Mutations at the interface of a nanobody with a tail assembly chaperone

The starting design was a 119-residue nanobody (VHH), modelled with all three CDR loops against helices and strands of a tail assembly chaperone from Ktedonobacteraceae. All structures and effects on binding were plausible computational estimates rather than measurements.

Target sequence: MSEQFLFDDFFVAQDASDEGELIEVEINDRLVPVYIKRGLSFEDKAAAKAVGVKQRVKPNGEVEIVSMDEAAFAVELLYRCIVSWPFVYSSGRKVPVSRENIRLMLSEGAEAVAQVLLQRINKKREAKQPFTTPSE

Starting design: EVQLVESGGGVVQPGGSLRLSCAASGSTSSILNMAWYRQAPGKQRELVALIEVFGDTKSADSVKGRFTISRVNAKDTVYLQMNSLRPEDTALYYCYMRVFRWGGGEEYWGQGTLVTVSS

Predicted structure:
Amino acid sequence: MSEQFLFDDFFVAQDASDEGELIEVEINDRLVPVYIKRGLSFEDKAAAKAVGVKQRVKPNGEVEIVSMDEAAFAVELLYRCIVSWPFVYSSGRKVPVSRENIRLMLSEGAEAVAQVLLQRINKKREAKQPFTTPSE
Amino acid sequence: EVQLVESGGGVVQPGGSLRLSCAASGSTSSILNMAWYRQAPGKQRELVALIEVFGDTKSADSVKGRFTISRVNAKDTVYLQMNSLRPEDTALYYCYMRVFRWGGGEEYWGQGTLVTVSS
């Protein structure tokens, strides 16, 4: 009993109160605060691959990645990763985080957010130190 | 602009091992895929091993169980561990990276590192 298998160490949190991790992204010469998920679930990753990765079966039976639809991949990735963004309509109503609205972002802005997300995905998480073992 | 620098090639006896390295320099924050390809004289360039965007790996049947592709996230370095080398593995080995761009990705190739398997 010297070690627990804590949910947060093995699962992606789905807590509605979790606002996510703040990132600041430069879009149209302004810093835009965006909140992103702390990690992607298996389902999130699978969904992004399904829309953005084109494959074929090689003569040797292996699956080969033939092409990537980077825009489709990025739209799905952003949709799955963004918890909230600060954009509003002229009425003051919040712009919902949706695939349609992500497709309407200025390309430089959408690319900047996608690049931050991909950078985090490409990072290898360091092995965490063991948590303090609870005695009770 | 990304530049890829391969190292680790050389001459090795059948049954031996080599480890190829590919270090990326420049702006590499948005790498989608990393791979090793090879081309033997008179043959088509072929995929040897691939790391897809979320880290899953794939390899050609001809090297499965013998070659392992891996990466070091902090350095944007990809490795190819080649074990149980055979004469037919003799080739020029190329590092490949695909980098994200909203309007279509950019592909980068290294200059290649020669692997010769002979007694």

Residues were numbered sequentially along each chain. The binder's Leu32 (CDR1), Phe54 (CDR2) and Phe100 (CDR3) covered a largely nonpolar target surface that included Met68, Phe73, Leu77, Ala114 and Leu118. Salt bridges joined binder Glu52 and Asp56 to target Lys49, binder Arg98 to target Glu70, and binder Arg101 to target Glu111. This was the first working design.

1. The predicted effect of F100D was to reduce binding greatly. Phe100 had rested against target Glu70, Ala74, Glu111, Ala114 and Leu118, and the mutant could not be placed reliably. Replacing the ring with a short carboxylate probably cost packing and put a charge among nonpolar groups.

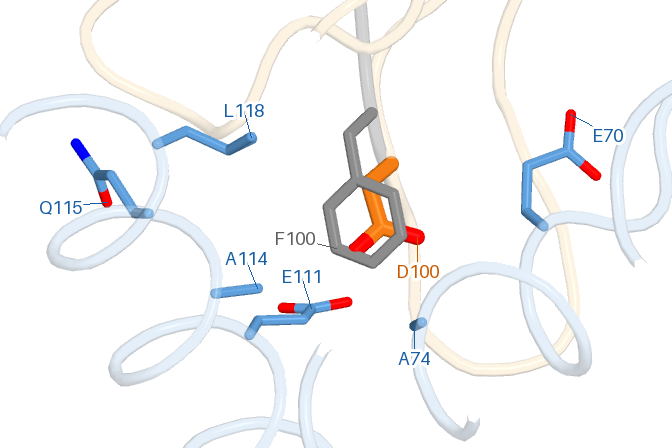
F100D is shown with the old side chain gray, the new one orange, and target residues including Ala74, Ala114 and Leu118 blue. In every panel, a dashed line is a polar contact in that particular model; some don't hold up in repeat predictions, and the text doesn't count them.

2. Relative to the working design, I31L, L32I and G105N sharply weakened the modelled association. Leu32 had contacted target Met68, Glu70, Phe73 and Leu118, while the backbones of Ile31 and Gly105 had hydrogen-bonded to target Asn122 and Glu70, respectively. No dependable pose emerged, and no single mutation could be blamed.

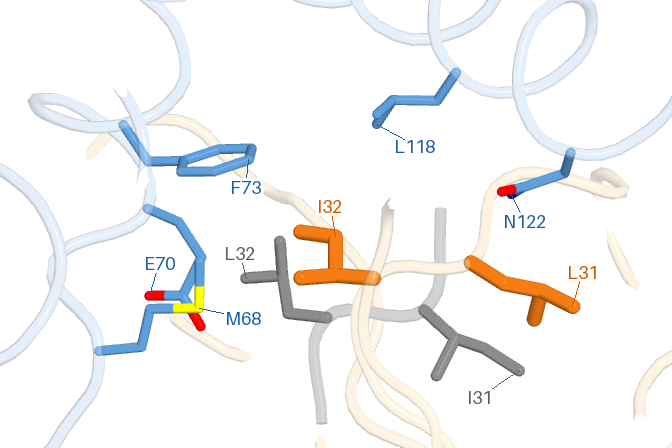
L32I and I31L are shown with target Met68, Phe73, Leu118 and Asn122.

3. The mutant carrying I31Y, S59R and R98T was judged a loss for predicted binding. Its placement was uncertain. Threonine could not reproduce the salt bridge from Arg98 to target Glu70, a plausible cost, although the larger side chains in CDR1 and CDR2 may also have contributed.

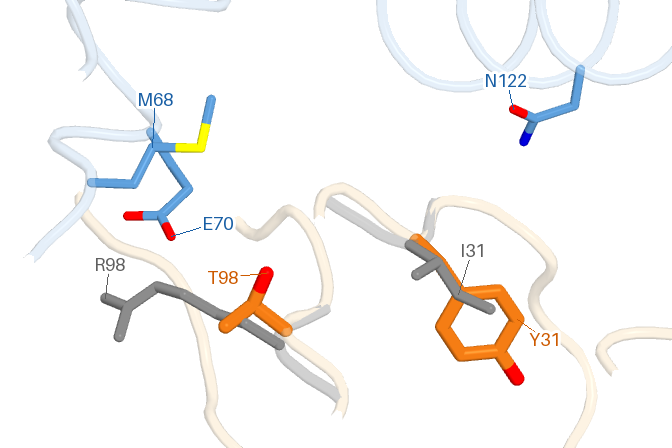
R98T and I31Y are shown with target Met68, Glu70 and Asn122.

4. For computed binding, S30D, F100I and G105L were jointly detrimental. The mutant lacked both the Phe100 ring and the flexible glycine whose backbone had bonded to target Glu70, and it added a charge where Ser30 had grazed target Leu118. Without a trustworthy pose, each remained only a possible cause.

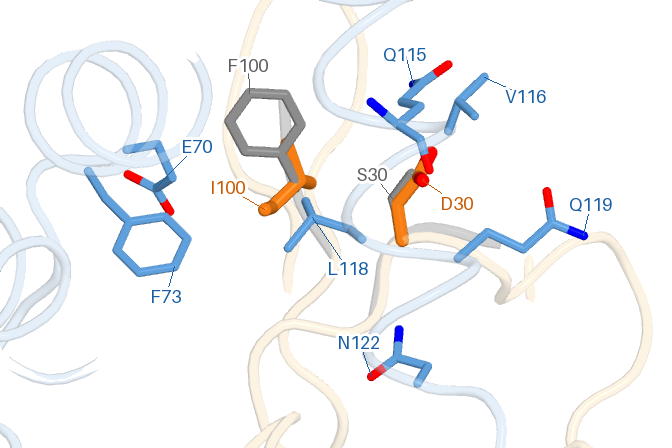
F100I and S30D are overlaid on the earlier design's pose, with target Phe73, Gln115 and Leu118.

5. With S29N, predicted binding came out about equal to that of the working design. Both small polar side chains lay against target Gln119 from CDR1, and serine was retained.

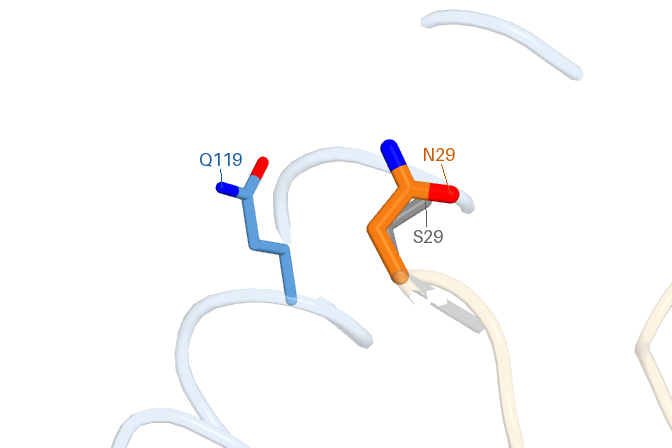
S29N is shown beside target Gln119.

6. The expected effect of R98H with W102A was to reduce binding. His98 touched target Met68 and made a hydrogen bond to Glu70 in place of the salt bridge. Ala102 gained a backbone bond to target Glu111 but packed only against Ser107, whereas tryptophan had also covered Ala74, Val75, Ala110 and Glu111. Either CDR3 mutation could have been responsible.

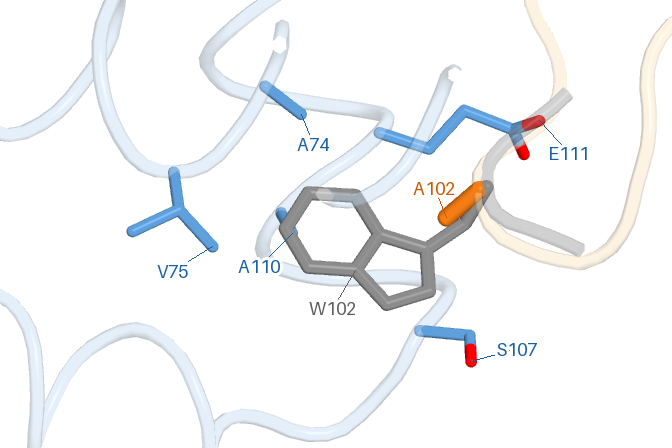
W102A is shown with target Ala74, Val75, Ser107 and Glu111.

7. Relative to the working design, G103H strengthened the predicted association and was carried forward. The CDR3 glycine had made no persistent contact, and histidine only brushed target Ser107, which hardly explained the gain. Other contacts shifted, with binder Phe100 reaching target Gln115, so the effect may have been indirect.

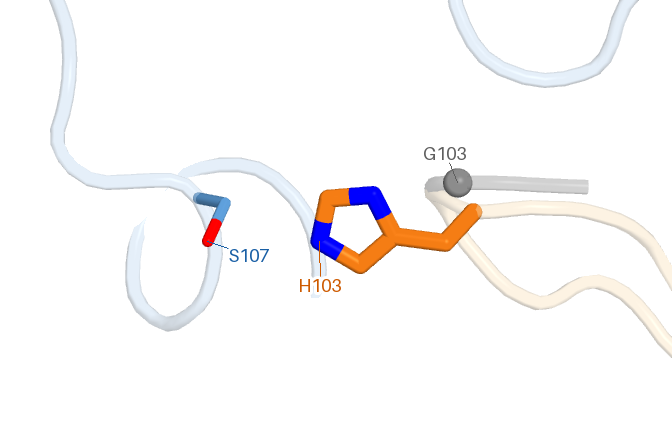
G103H is shown beside target Ser107.

8. The combination of L50F, I51F and G105A was judged a heavy loss for modelled binding. Phe50 still met target Ile65, and Phe51 made no lasting contact. Ala105 touched target Glu70 without glycine's backbone hydrogen bond, and binder Leu32 also lost contact with that glutamate. The missing bond or crowding in CDR2 may have mattered.

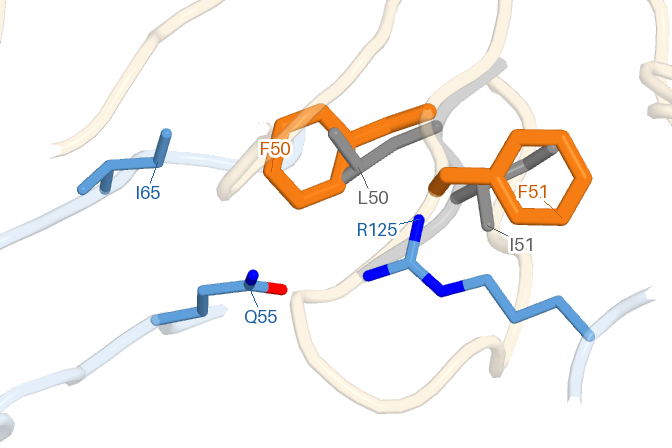
L50F and I51F are shown with target Gln55, Ile65 and Arg125.

9. For predicted binding, L32K with G105A was strongly detrimental. No reliable complex was obtained. A charged lysine probably suited the nonpolar site at target Met68 and Phe73 poorly, but the shared G105A mutation could have harmed both this mutant and the previous one.

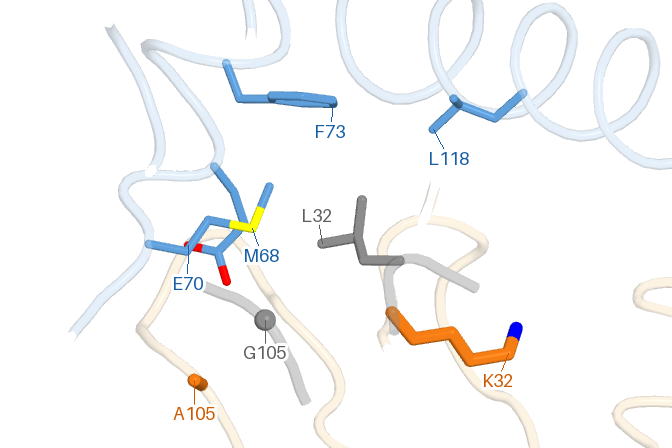
L32K and G105A are shown with target Met68, Glu70, Phe73 and Leu118.

10. With S29D, G55Q and T57M, computed binding came out about level, and the working design was kept. Asp29 stayed against target Gln119 but lost a backbone bond to Asn122. Gln55 bonded to target Asn122 and lay along Arg125, while Met57 made no steady contact. Gains and losses may have cancelled.

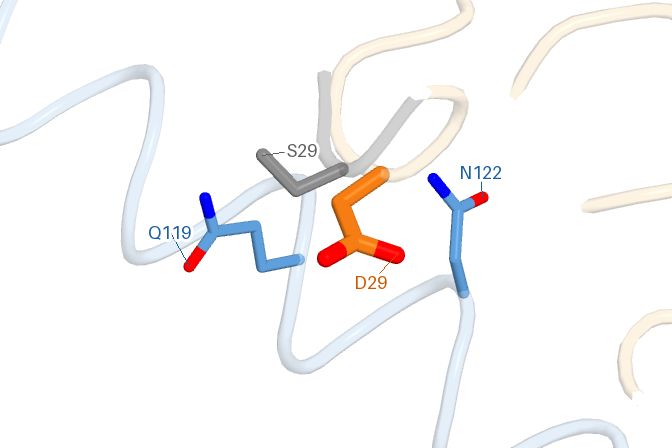
S29D is shown with target Gln119 and Asn122.

11. The predicted effect of W102V was to improve binding, and it was adopted. Valine gave up much of tryptophan's packing but kept the backbone bond to target Glu111 and added a backbone-to-backbone bond with Ala71. Binder His103 now hydrogen-bonded to target Ser107. The smaller side chain may have let CDR3 settle closer to the helices.

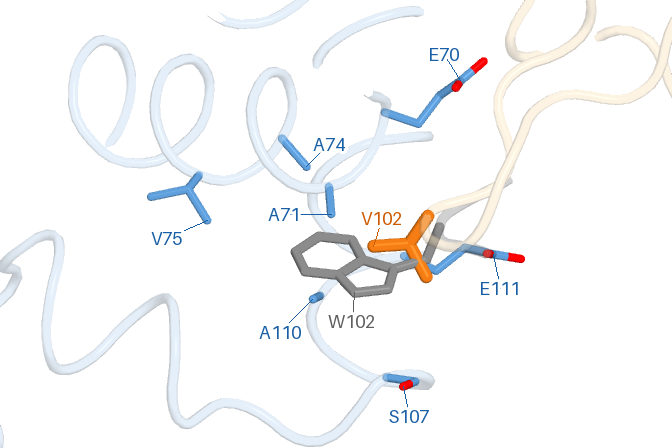
W102V is shown with target Ala71, Ala74, Ser107 and Glu111.

12. Relative to the working design, E52D did not appreciably alter the modelled association and was not retained. The shorter CDR2 acid kept the salt bridge to target Lys49 but lost a hydrogen bond to Gln55, suggesting that charge mattered more than reach.

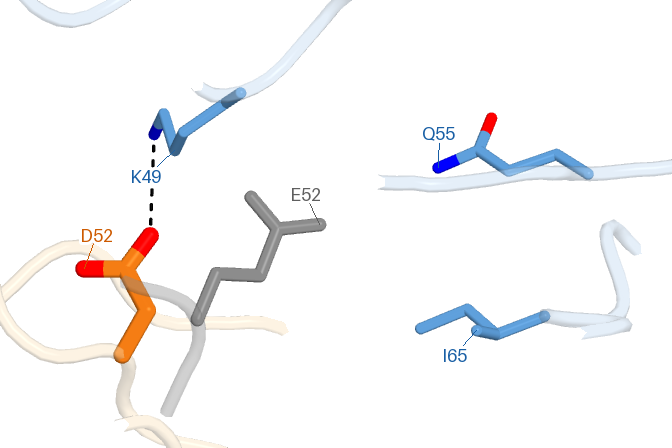
E52D is shown with target Lys49, Gln55 and Ile65.

13. Together, S30T, N33M and K58I were judged a gain for predicted binding and entered the working design. Thr30 hydrogen-bonded to target Gln115, where serine had only packed. Met33 lay against target Val53 and Met68, and Ile58 against target Val63, where their polar predecessors had made only glancing contacts. Better coverage of these nonpolar strand residues plausibly helped, although no mutation was tested alone.

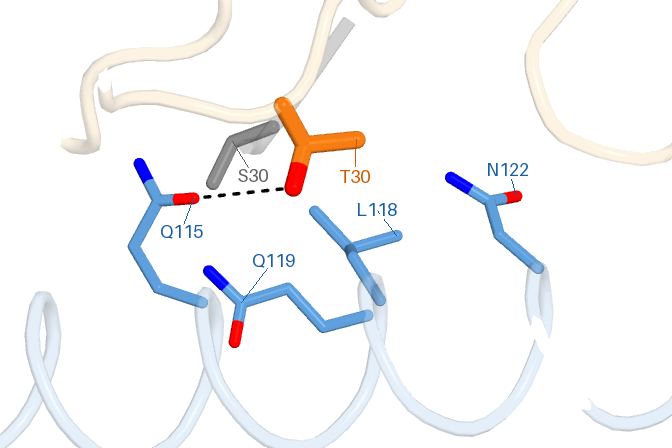
S30T is shown with target Gln115, Leu118, Gln119 and Asn122.

14. For computed binding, G55A was neutral. The added methyl group in CDR2 rested against target Arg125, which glycine had scarcely reached, but this brought no evident benefit and glycine was kept.

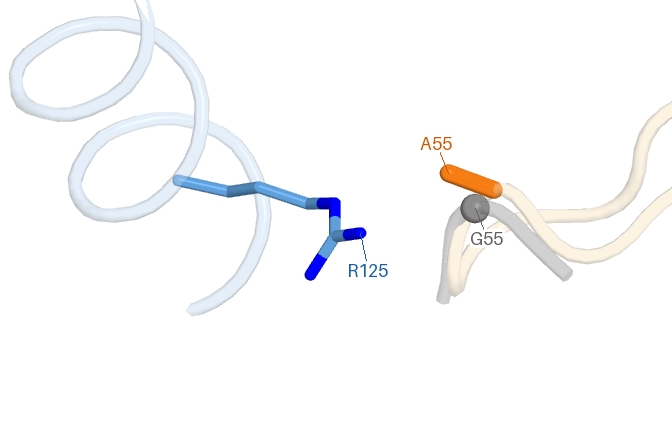
G55A is shown beside target Arg125.

15. With I58L and F100W, predicted binding came out far weaker than for the working design. Leu58 preserved the contact with target Val63. Trp100 reached target Ala110 and Glu111 and bonded to the Glu70 backbone, but left Leu118 and Gln115, and binder Thr30 lost its hydrogen bonds. Displacement by the larger ring seemed a likely explanation, but was not isolated.

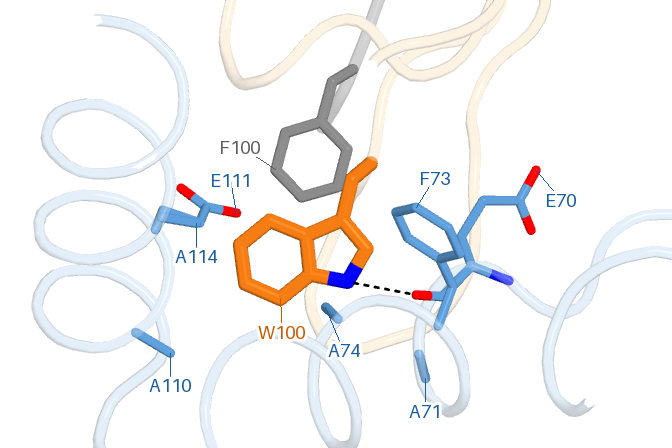
F100W is shown with target Glu70, Ala74, Ala110 and Ala114.

16. The modelled effect of L32F with E107D was to improve binding, and both were kept. Phe32 maintained leucine's contacts with target Met68, Glu70 and Phe73 and added target Val53, while binder Phe100 also reached target Phe73. Binder position 107 had no stable contact before or after. Fuller aromatic packing was a plausible cause, though an indirect contribution from Asp107 was not excluded.

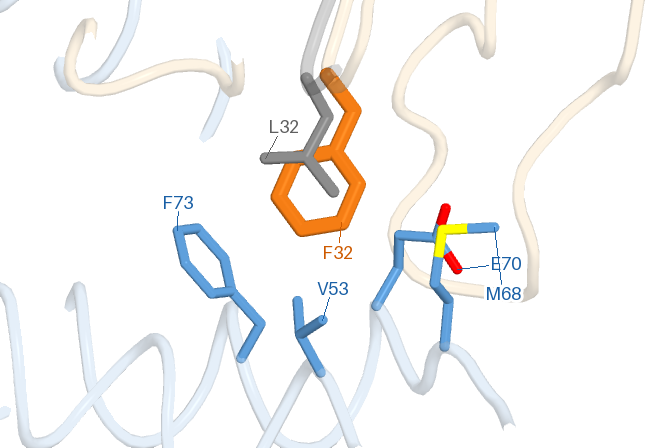
L32F is shown with target Val53, Met68, Glu70 and Phe73.

17. Relative to the working design, F54R greatly weakened the predicted association. Phe54 had nestled among target Lys45, Lys49, Phe73, Leu77 and Ile121, and the mutant had no well-defined placement. Arginine probably sacrificed nonpolar packing while bringing a positive charge near the lysines.

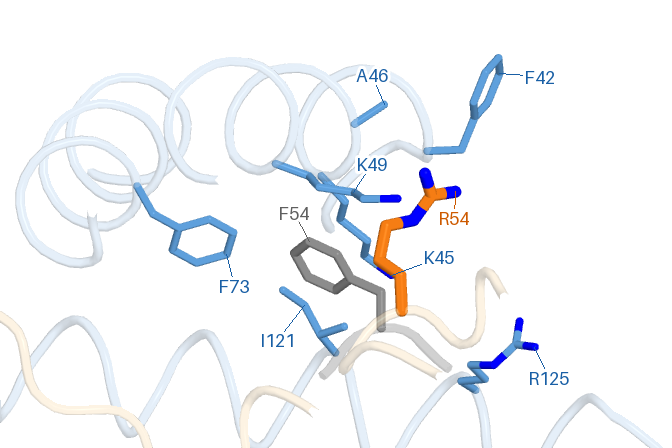
F54R is shown with target Lys45, Lys49, Phe73 and Ile121.

The best design overall carried S30T, L32F, N33M, K58I, W102V, G103H and E107D. It was predicted to bind far better than the starting design, with a confidently modelled interface.

Final design: EVQLVESGGGVVQPGGSLRLSCAASGSTSTIFMMAWYRQAPGKQRELVALIEVFGDTISADSVKGRFTISRVNAKDTVYLQMNSLRPEDTALYYCYMRVFRVHGGEDYWGQGTLVTVSS

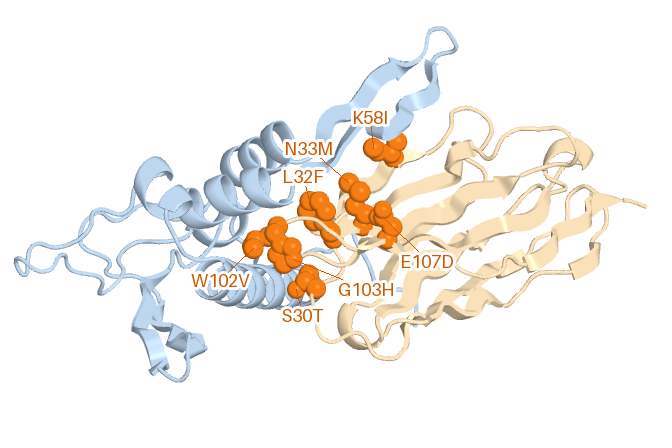
The final complex is shown with the target pale blue, the binder pale orange and the mutated side chains as orange spheres.

Overall, the predictions favored phenylalanines at binder positions 32, 54 and 100 around target Phe73, with nonpolar Met33 and Ile58 over the target's strands. Polar contacts in the favored design included acids at binder positions 52 and 56 for target Lys49, Arg98 for target Glu70, and Thr30 for target Gln115. The evidence for binder positions 30, 32, 33, 58 and 98 came from combined mutations, and position 56 was never varied. In CDR3, valine was preferred to tryptophan at 102 and histidine to glycine at 103, while binder positions 29 and 55 tolerated change.

The predictions argued most clearly against replacing the rings at binder positions 54 and 100 with charged side chains. Less directly, they disfavored lysine at 32, isoleucine or tryptophan at 100, and loss of Arg98 or Gly105, since every mutant carrying one of those changes was expected to bind more weakly.